Edits to a nanobody against an HTH merR-type domain-containing protein

Target, a bacterial HTH merR-type domain-containing protein: MKSFFTPKEVARIIDISYRQIQYWDKTNFIKPSYRRKSKYRLYTFTDLFQLKISKVLRKHGFSIQKLRTTIENLRKLLPQVNHPLIELTFLIDEHKILVFNGDVVMDEKAGESYIKFRVKNLRTEVDSIYPSVETSSFISENRVSFG

Starting nanobody, numbered sequentially along the chain: QVQLVESGGGLVQAGDSLRLSCAASGRTSLLYVMAWFRQAPGKEREFVAAINLDYGSTYYADSVRGRFTISKDNAKNTVNLRMNSLKSEDTAIYYCAATDLDLEDIDEIKRNMVYWGQGTQVTVSS

Here is the predicted structure of the unmutated complex.
Amino acid sequence: MKSFFTPKEVARIIDISYRQIQYWDKTNFIKPSYRRKSKYRLYTFTDLFQLKISKVLRKHGFSIQKLRTTIENLRKLLPQVNHPLIELTFLIDEHKILVFNGDVVMDEKAGESYIKFRVKNLRTEVDSIYPSVETSSFISENRVSFG
Amino acid sequence: QVQLVESGGGLVQAGDSLRLSCAASGRTSLLYVMAWFRQAPGKEREFVAAINLDYGSTYYADSVRGRFTISKDNAKNTVNLRMNSLKSEDTAIYYCAATDLDLEDIDEIKRNMVYWGQGTQVTVSS
């Protein structure tokens, strides 16, 4: 699975400009986890997730100050979770971040107060843009039909 | 590439109102902020007003607060500047500007405009 992303790939997946990506790095909001040859930014999937959340929260009316605080809190929370990131669902409002293992079903009114992020959905978006070329021969040779 | 085209400038008398429009074309889906600046003869270009295109938040220089109103047309990537109670001091070339950075701070907005229009003349006679 694709786990590292250039700024060009981030821009395509998240749908923000290259300048916006650089601005967030230079202002210490969301930085790439790695730099190749001191120059080329590389974002991990976790970095990409923070970028996706940031765009979505802004669209839902978070001020920039509140957004930065929320992402910092998210960043502090992630190392404390005992499950793989891909299995998590986040519910976020202006006051708190709730983390669940697996999907969450909410009634309509409760859902309007929280913004829901299922991490699998971002993985699906990435794979649709950059499909993995996996061992297709393994699948085709060993499994002729999945009826 | 983004292209900005201003319209609506002209000659008016003090106390009159005028409406400027700025239409953005090209790769406008990445734009977050559109703004108006102005430059009077012999002066530096100064910030007038800005609007965040997603949230509608508006920002004004102190010299125009309460007299000018910036607004957006979501369907056309067009922003308008309605200028009421015009004074001779408002005489300037008015420039539309835009950025692909998502900003809420006036100082950041002033420093981060990337695209500029050609300008439209507003003249306020006494």

All structures and binding outcomes below came from a model, and none was measured.

1. The first mutant combined D102F and V114D in CDR3. Versus the starting sequence, it was predicted to be a far weaker binder. Originally, the binder's Asp102 formed a salt bridge with target Arg58 and a backbone hydrogen bond to Gln20, while Val114 grazed target Arg19. The mutant could not be placed reliably on the target, so neither edit could be singled out.

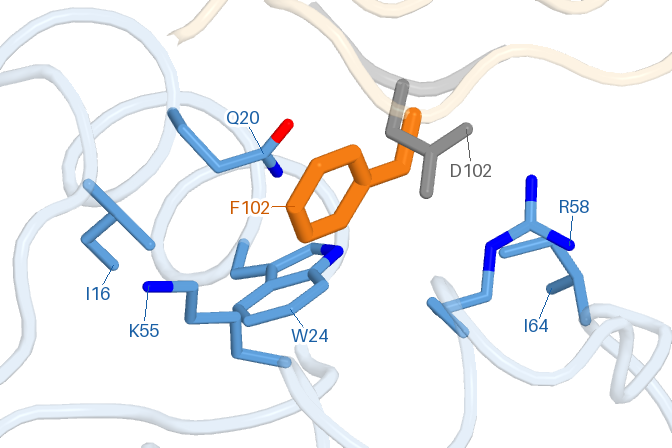
D102F near target Gln20, Trp24 and Arg58, with the old side chain gray, the new one orange and target residues blue. Here and below, any dashes link polar atoms that lie close in one sampled model; the text goes by what most predictions agree on, which may be fewer bonds.

2. All told, the E108I mutant bound more weakly in the model. Glu108, in CDR3, had hydrogen-bonded to target Tyr23, which isoleucine only brushed. The binder's Glu104 also lost its hydrogen bond to the backbone of target Ile64. The hydrophobic side chain apparently gained too little contact to replace the polar one.

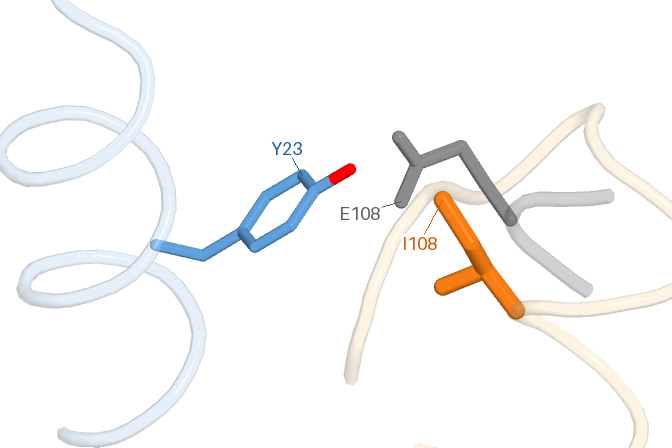
E108I beside target Tyr23.

3. With E108Y, predicted engagement with the target faded. Tyrosine can both hydrogen-bond and stack, yet it hardly reached target Tyr23, and the glutamate's bond was again lost. This suggested that a polar group had to be well positioned to be useful here.

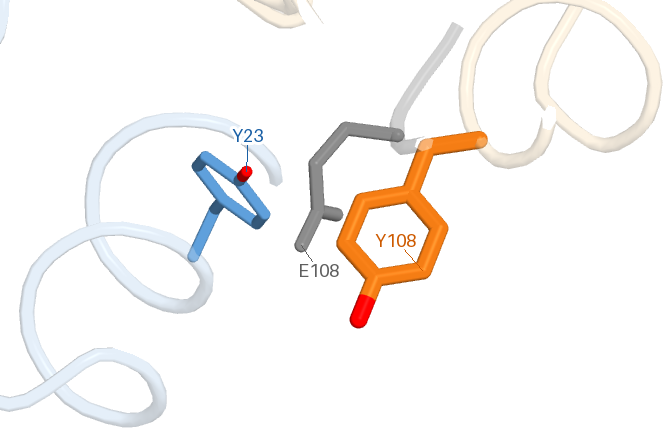
E108Y beside target Tyr23.

4. E104I, in CDR3, weakened predicted binding. Glu104 had lain against target Arg58 and Ile64, forming a salt bridge with the former and a hydrogen bond to the backbone of the latter. Isoleucine kept only the contact with Ile64. Pairing two hydrophobic side chains seemingly did not make up for removing the carboxylate.

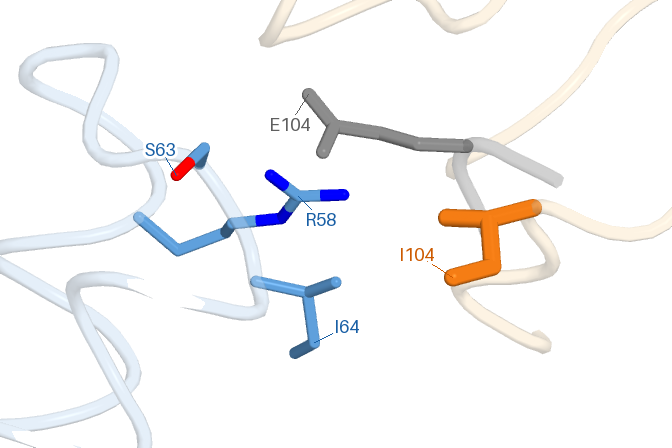
E104I with target Arg58, Ser63 and Ile64.

5. Following N112Y, the modelled complex showed impaired binding. Asn112, in CDR3, had only skimmed target Arg19, whereas tyrosine settled against target Tyr23. The added aromatic contact looked useful, so the contacts did not explain the decline.

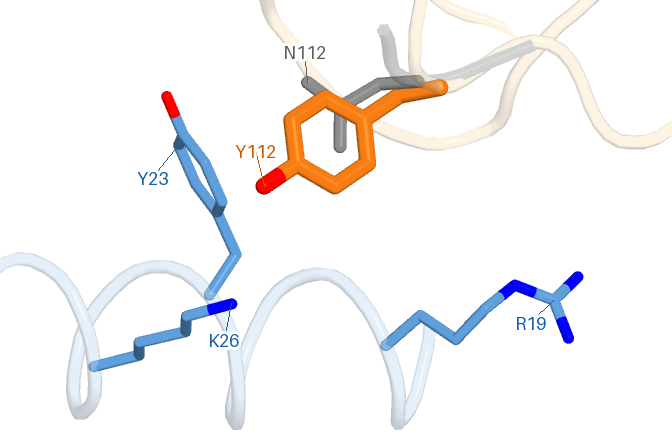
N112Y with target Arg19, Tyr23 and Lys26.

6. Against the parent sequence, still the starting design, D102I was predicted to be a much weaker binder. Isoleucine preserved the backbone hydrogen bond to target Gln20 and nestled against Gln20, Trp24 and Arg58, but could not form the salt bridge with Arg58. Charge probably mattered more here than filling space.

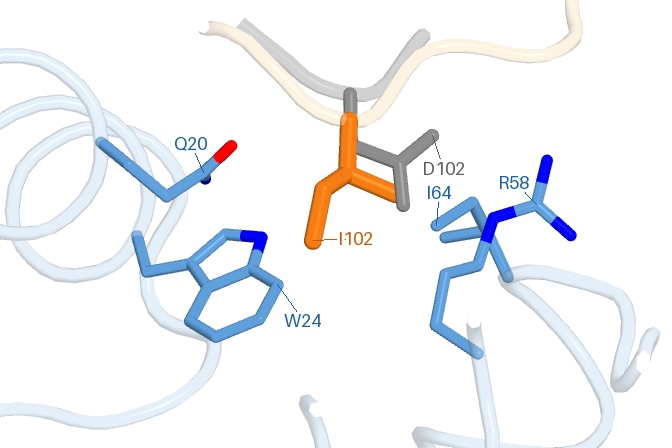
D102I among target Gln20, Trp24, Arg58 and Ile64.

7. On its own, V114D bound far more weakly in the model. Where valine had made glancing contact with target Arg19, aspartate pressed against it and formed a salt bridge. Meanwhile the binder's Asp100, already paired with that arginine, lost its close packing there. The new acid may have disturbed the existing pair. This edit could thus have sufficed to spoil the first mutant.

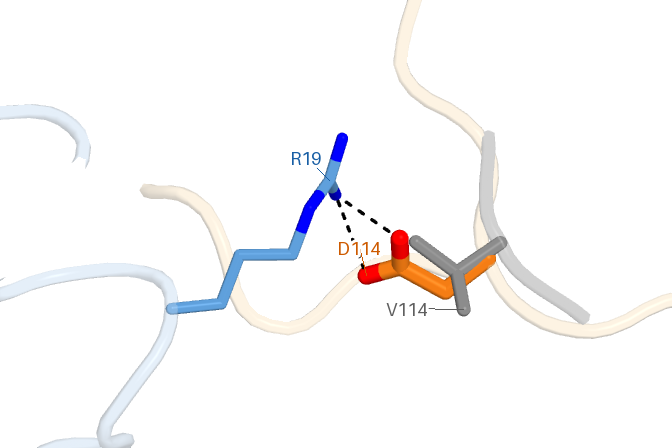
V114D beside target Arg19.

8. With L30R in CDR1 and N52E in CDR2, predicted engagement intensified. Leu30 had rested against target Ile16 and Ser17. Arginine kept those contacts, adding a salt bridge with Asp15 and a hydrogen bond to the backbone of Ala11, and the binder's Asp100 gained a backbone hydrogen bond to Ser17. Glu52, like the asparagine before it, only brushed target Arg58. The contacts pointed to Arg30, although the edits were not tested separately. Both were carried into the new parent sequence.

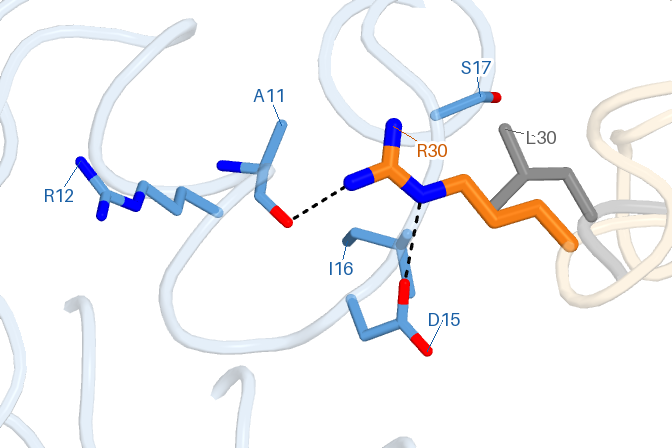
L30R with target Ala11, Arg12, Asp15, Ile16 and Ser17.

9. L103Y, in CDR3, sharply weakened predicted binding. Both leucine and tyrosine lay against target Tyr23, but the surroundings changed. The binder's Glu104 lost its salt bridge with Arg58 and its contact with Ser63, and Asp100 no longer sat snugly against Arg19. A new hydrogen bond from binder Ser29 to target Asp15 did not compensate. The larger ring probably shifted the loop.

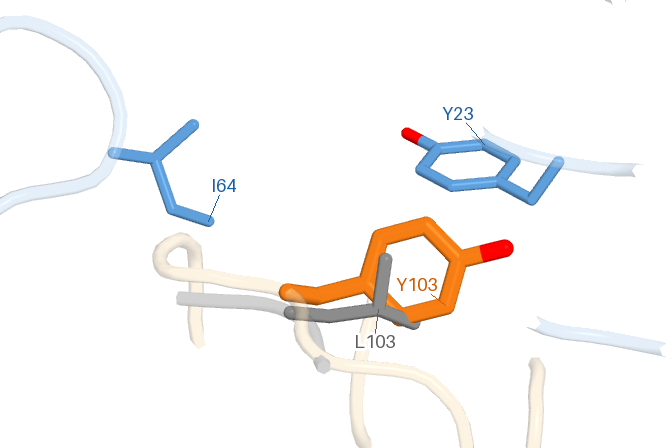
L103Y with target Tyr23 and Ile64.

10. Following R30Y and E108D, the complex showed poorer computed binding. Tyr30 still covered target Asp15, Ile16 and Ser17, but without arginine's salt bridge or its bond to Ala11. Asp108 kept the negative charge yet seemed too short to hydrogen-bond to target Tyr23. Elsewhere in the binder, Asp100 lost its backbone bond to Ser17, while Tyr55 gained a bond to the backbone of Arg58. Either edit could have been responsible.

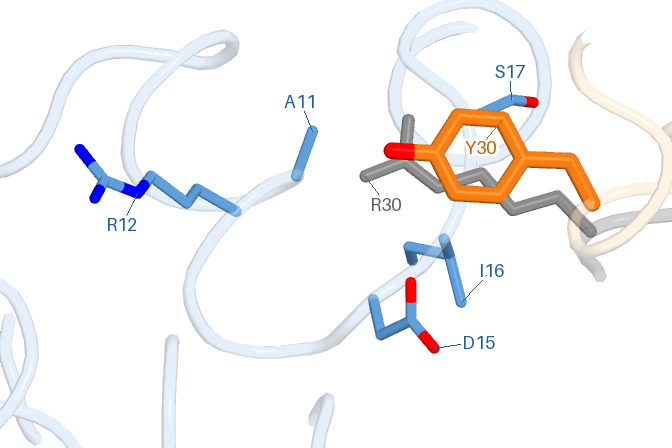
R30Y with target Ala11, Arg12, Asp15, Ile16 and Ser17.

11. Compared with the parent sequence, E104D was predicted to be the stronger binder. Aspartate retained the salt bridge with target Arg58 and the hydrogen bond to the Ile64 backbone, while giving up contact with Ser63. The binder's Glu52 now formed a salt bridge with Arg58 too. The shorter acid may have let that arginine settle among its acidic partners, preserving the charge that isoleucine had removed. E104D joined the parent sequence.

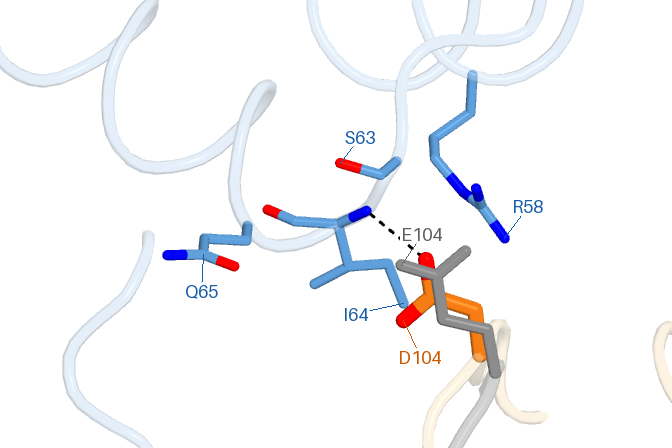
E104D with target Arg58, Ser63, Ile64 and Gln65.

12. Overall, the mutant carrying D100T and D102N in CDR3 bound far more weakly in the model. Asp100 had hydrogen-bonded to target Ser17 and paired with Arg19, while Asp102 had paired with Arg58. Both replacements were polar but neutral, and no dependable binding position emerged. Loss of charge was a plausible cause, though each edit's share remained unknown.

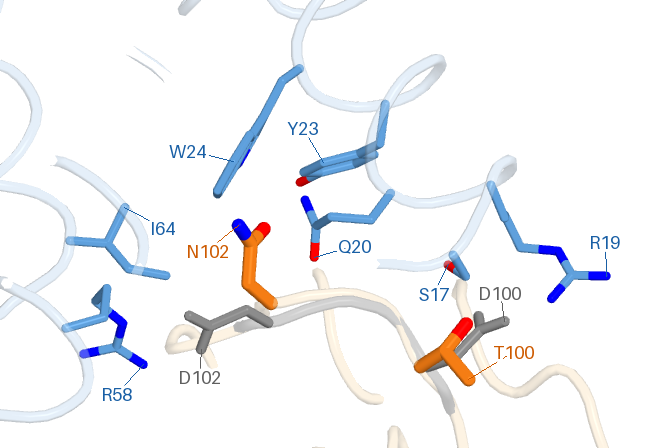
D100T and D102N, overlaid on the earlier design's pose, with target Ser17, Arg19, Gln20 and Arg58.

13. With R30Q and the CDR3 edit L101Y, predicted engagement fell steeply. Glutamine touched target Ile16 and Ser17 but lost arginine's interactions with Asp15 and Ala11. Leu101 had fitted against target Arg19, Gln20 and Tyr23, and tyrosine lost the Gln20 contact. New hydrogen bonds, from binder Ser29 to Asp15 and binder Tyr115 to Arg19, did not rescue the mutant. The lost charge, the bulkier ring or both may have been at fault.

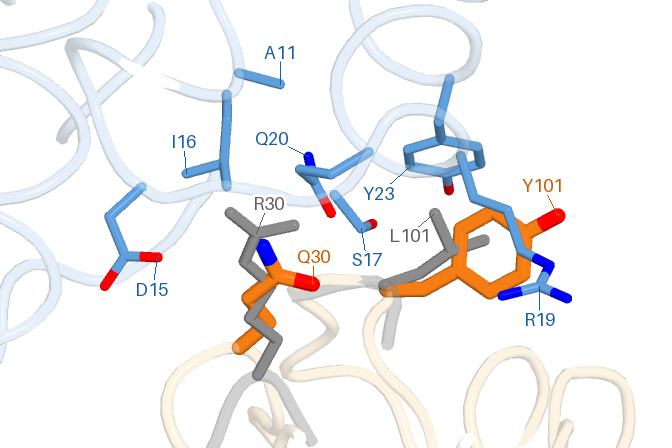
R30Q and L101Y with target Ala11, Asp15, Arg19, Gln20 and Tyr23.

14. D102G greatly weakened predicted binding. Glycine's backbone hydrogen-bonded to target Gln20 and Arg58, the backbone of binder Leu103 also bonded to Arg58, and binder Tyr32 met target Lys59. However, the Asp102 salt bridge with Arg58 disappeared, as did that of Asp104. Since a tiny residue fared badly just as isoleucine had, the missing carboxylate was the likeliest shared cause.

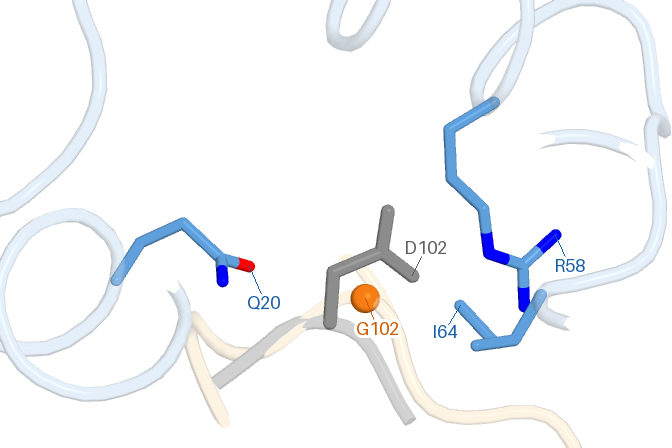
D102G with target Gln20, Arg58 and Ile64.

15. Following Y55L in CDR2, the modelled complex showed improved binding. In the parent sequence, Tyr55 had lain along target Arg58, Lys59, His60 and Gly61, hydrogen-bonding to their backbone. Leucine touched only Gly61, so the contacts did not account for the gain. Y55L was carried forward.

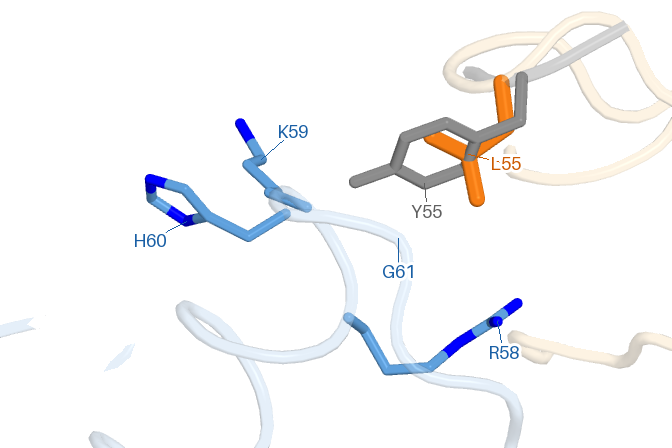
Y55L with target Arg58, Lys59, His60 and Gly61.

16. Versus the parent sequence, L101R was predicted to be by far the weaker binder. Leucine had sat against the helical target residues Arg19, Gln20 and Tyr23, whereas the mutant had no trustworthy placement. A long, positive side chain next to Arg19 may have been both crowded and repelled. The edit was dropped.

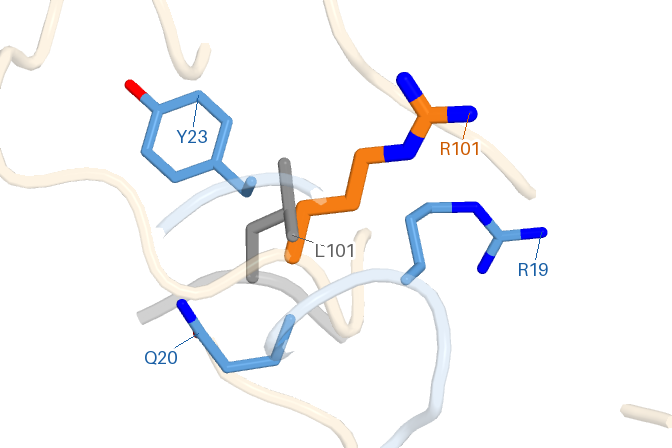
L101R, overlaid on the earlier design's pose, with target Arg19, Gln20 and Tyr23.

The best design was mutant 15, which carried L30R, N52E, Y55L and E104D. It was predicted to bind far better than the start, with a confidently modelled interface.

Final sequence: QVQLVESGGGLVQAGDSLRLSCAASGRTSRLYVMAWFRQAPGKEREFVAAIELDLGSTYYADSVRGRFTISKDNAKNTVNLRMNSLKSEDTAIYYCAATDLDLDDIDEIKRNMVYWGQGTQVTVSS

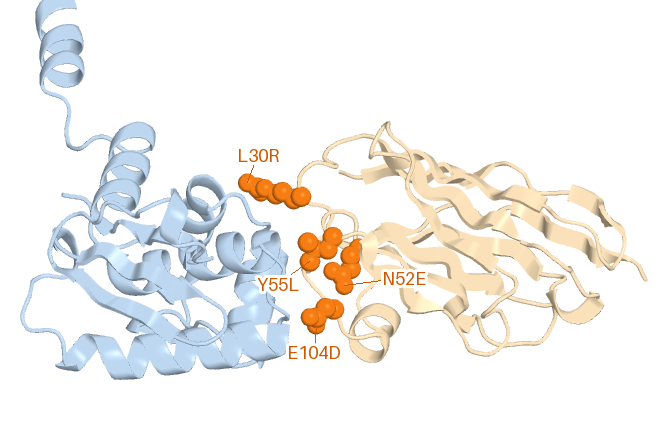
The final complex, with the target pale blue, the binder pale orange and side chains that differ from the start as orange spheres.

For this target, the predictions favored an acidic CDR3 fitted around two arginines. Target Arg58 paired with binder Asp102, Asp104 and Glu52. Every mutant lacking Asp102 fared far worse, and position 104 did best with the shorter acid. Target Arg19 and Ser17 were held by Asp100, although that position was never edited alone.

The binder's Leu101 and Leu103 supplied compact hydrophobic contact around target Tyr23, while Glu108 had the reach to hydrogen-bond to it. Outside CDR3, the favored residues were arginine at position 30, facing target Asp15, on evidence from paired edits only, and leucine at position 55, beside Gly61.

The predictions argued against neutralizing the CDR3 acids, placing tyrosine at 103 or 112, putting arginine at 101, or adding another acid at 114 beside Arg19. Extra contacts often came with weaker predicted binding, so preserving the established charge pairs and the fit of the loop appeared to matter more than touching more of the target.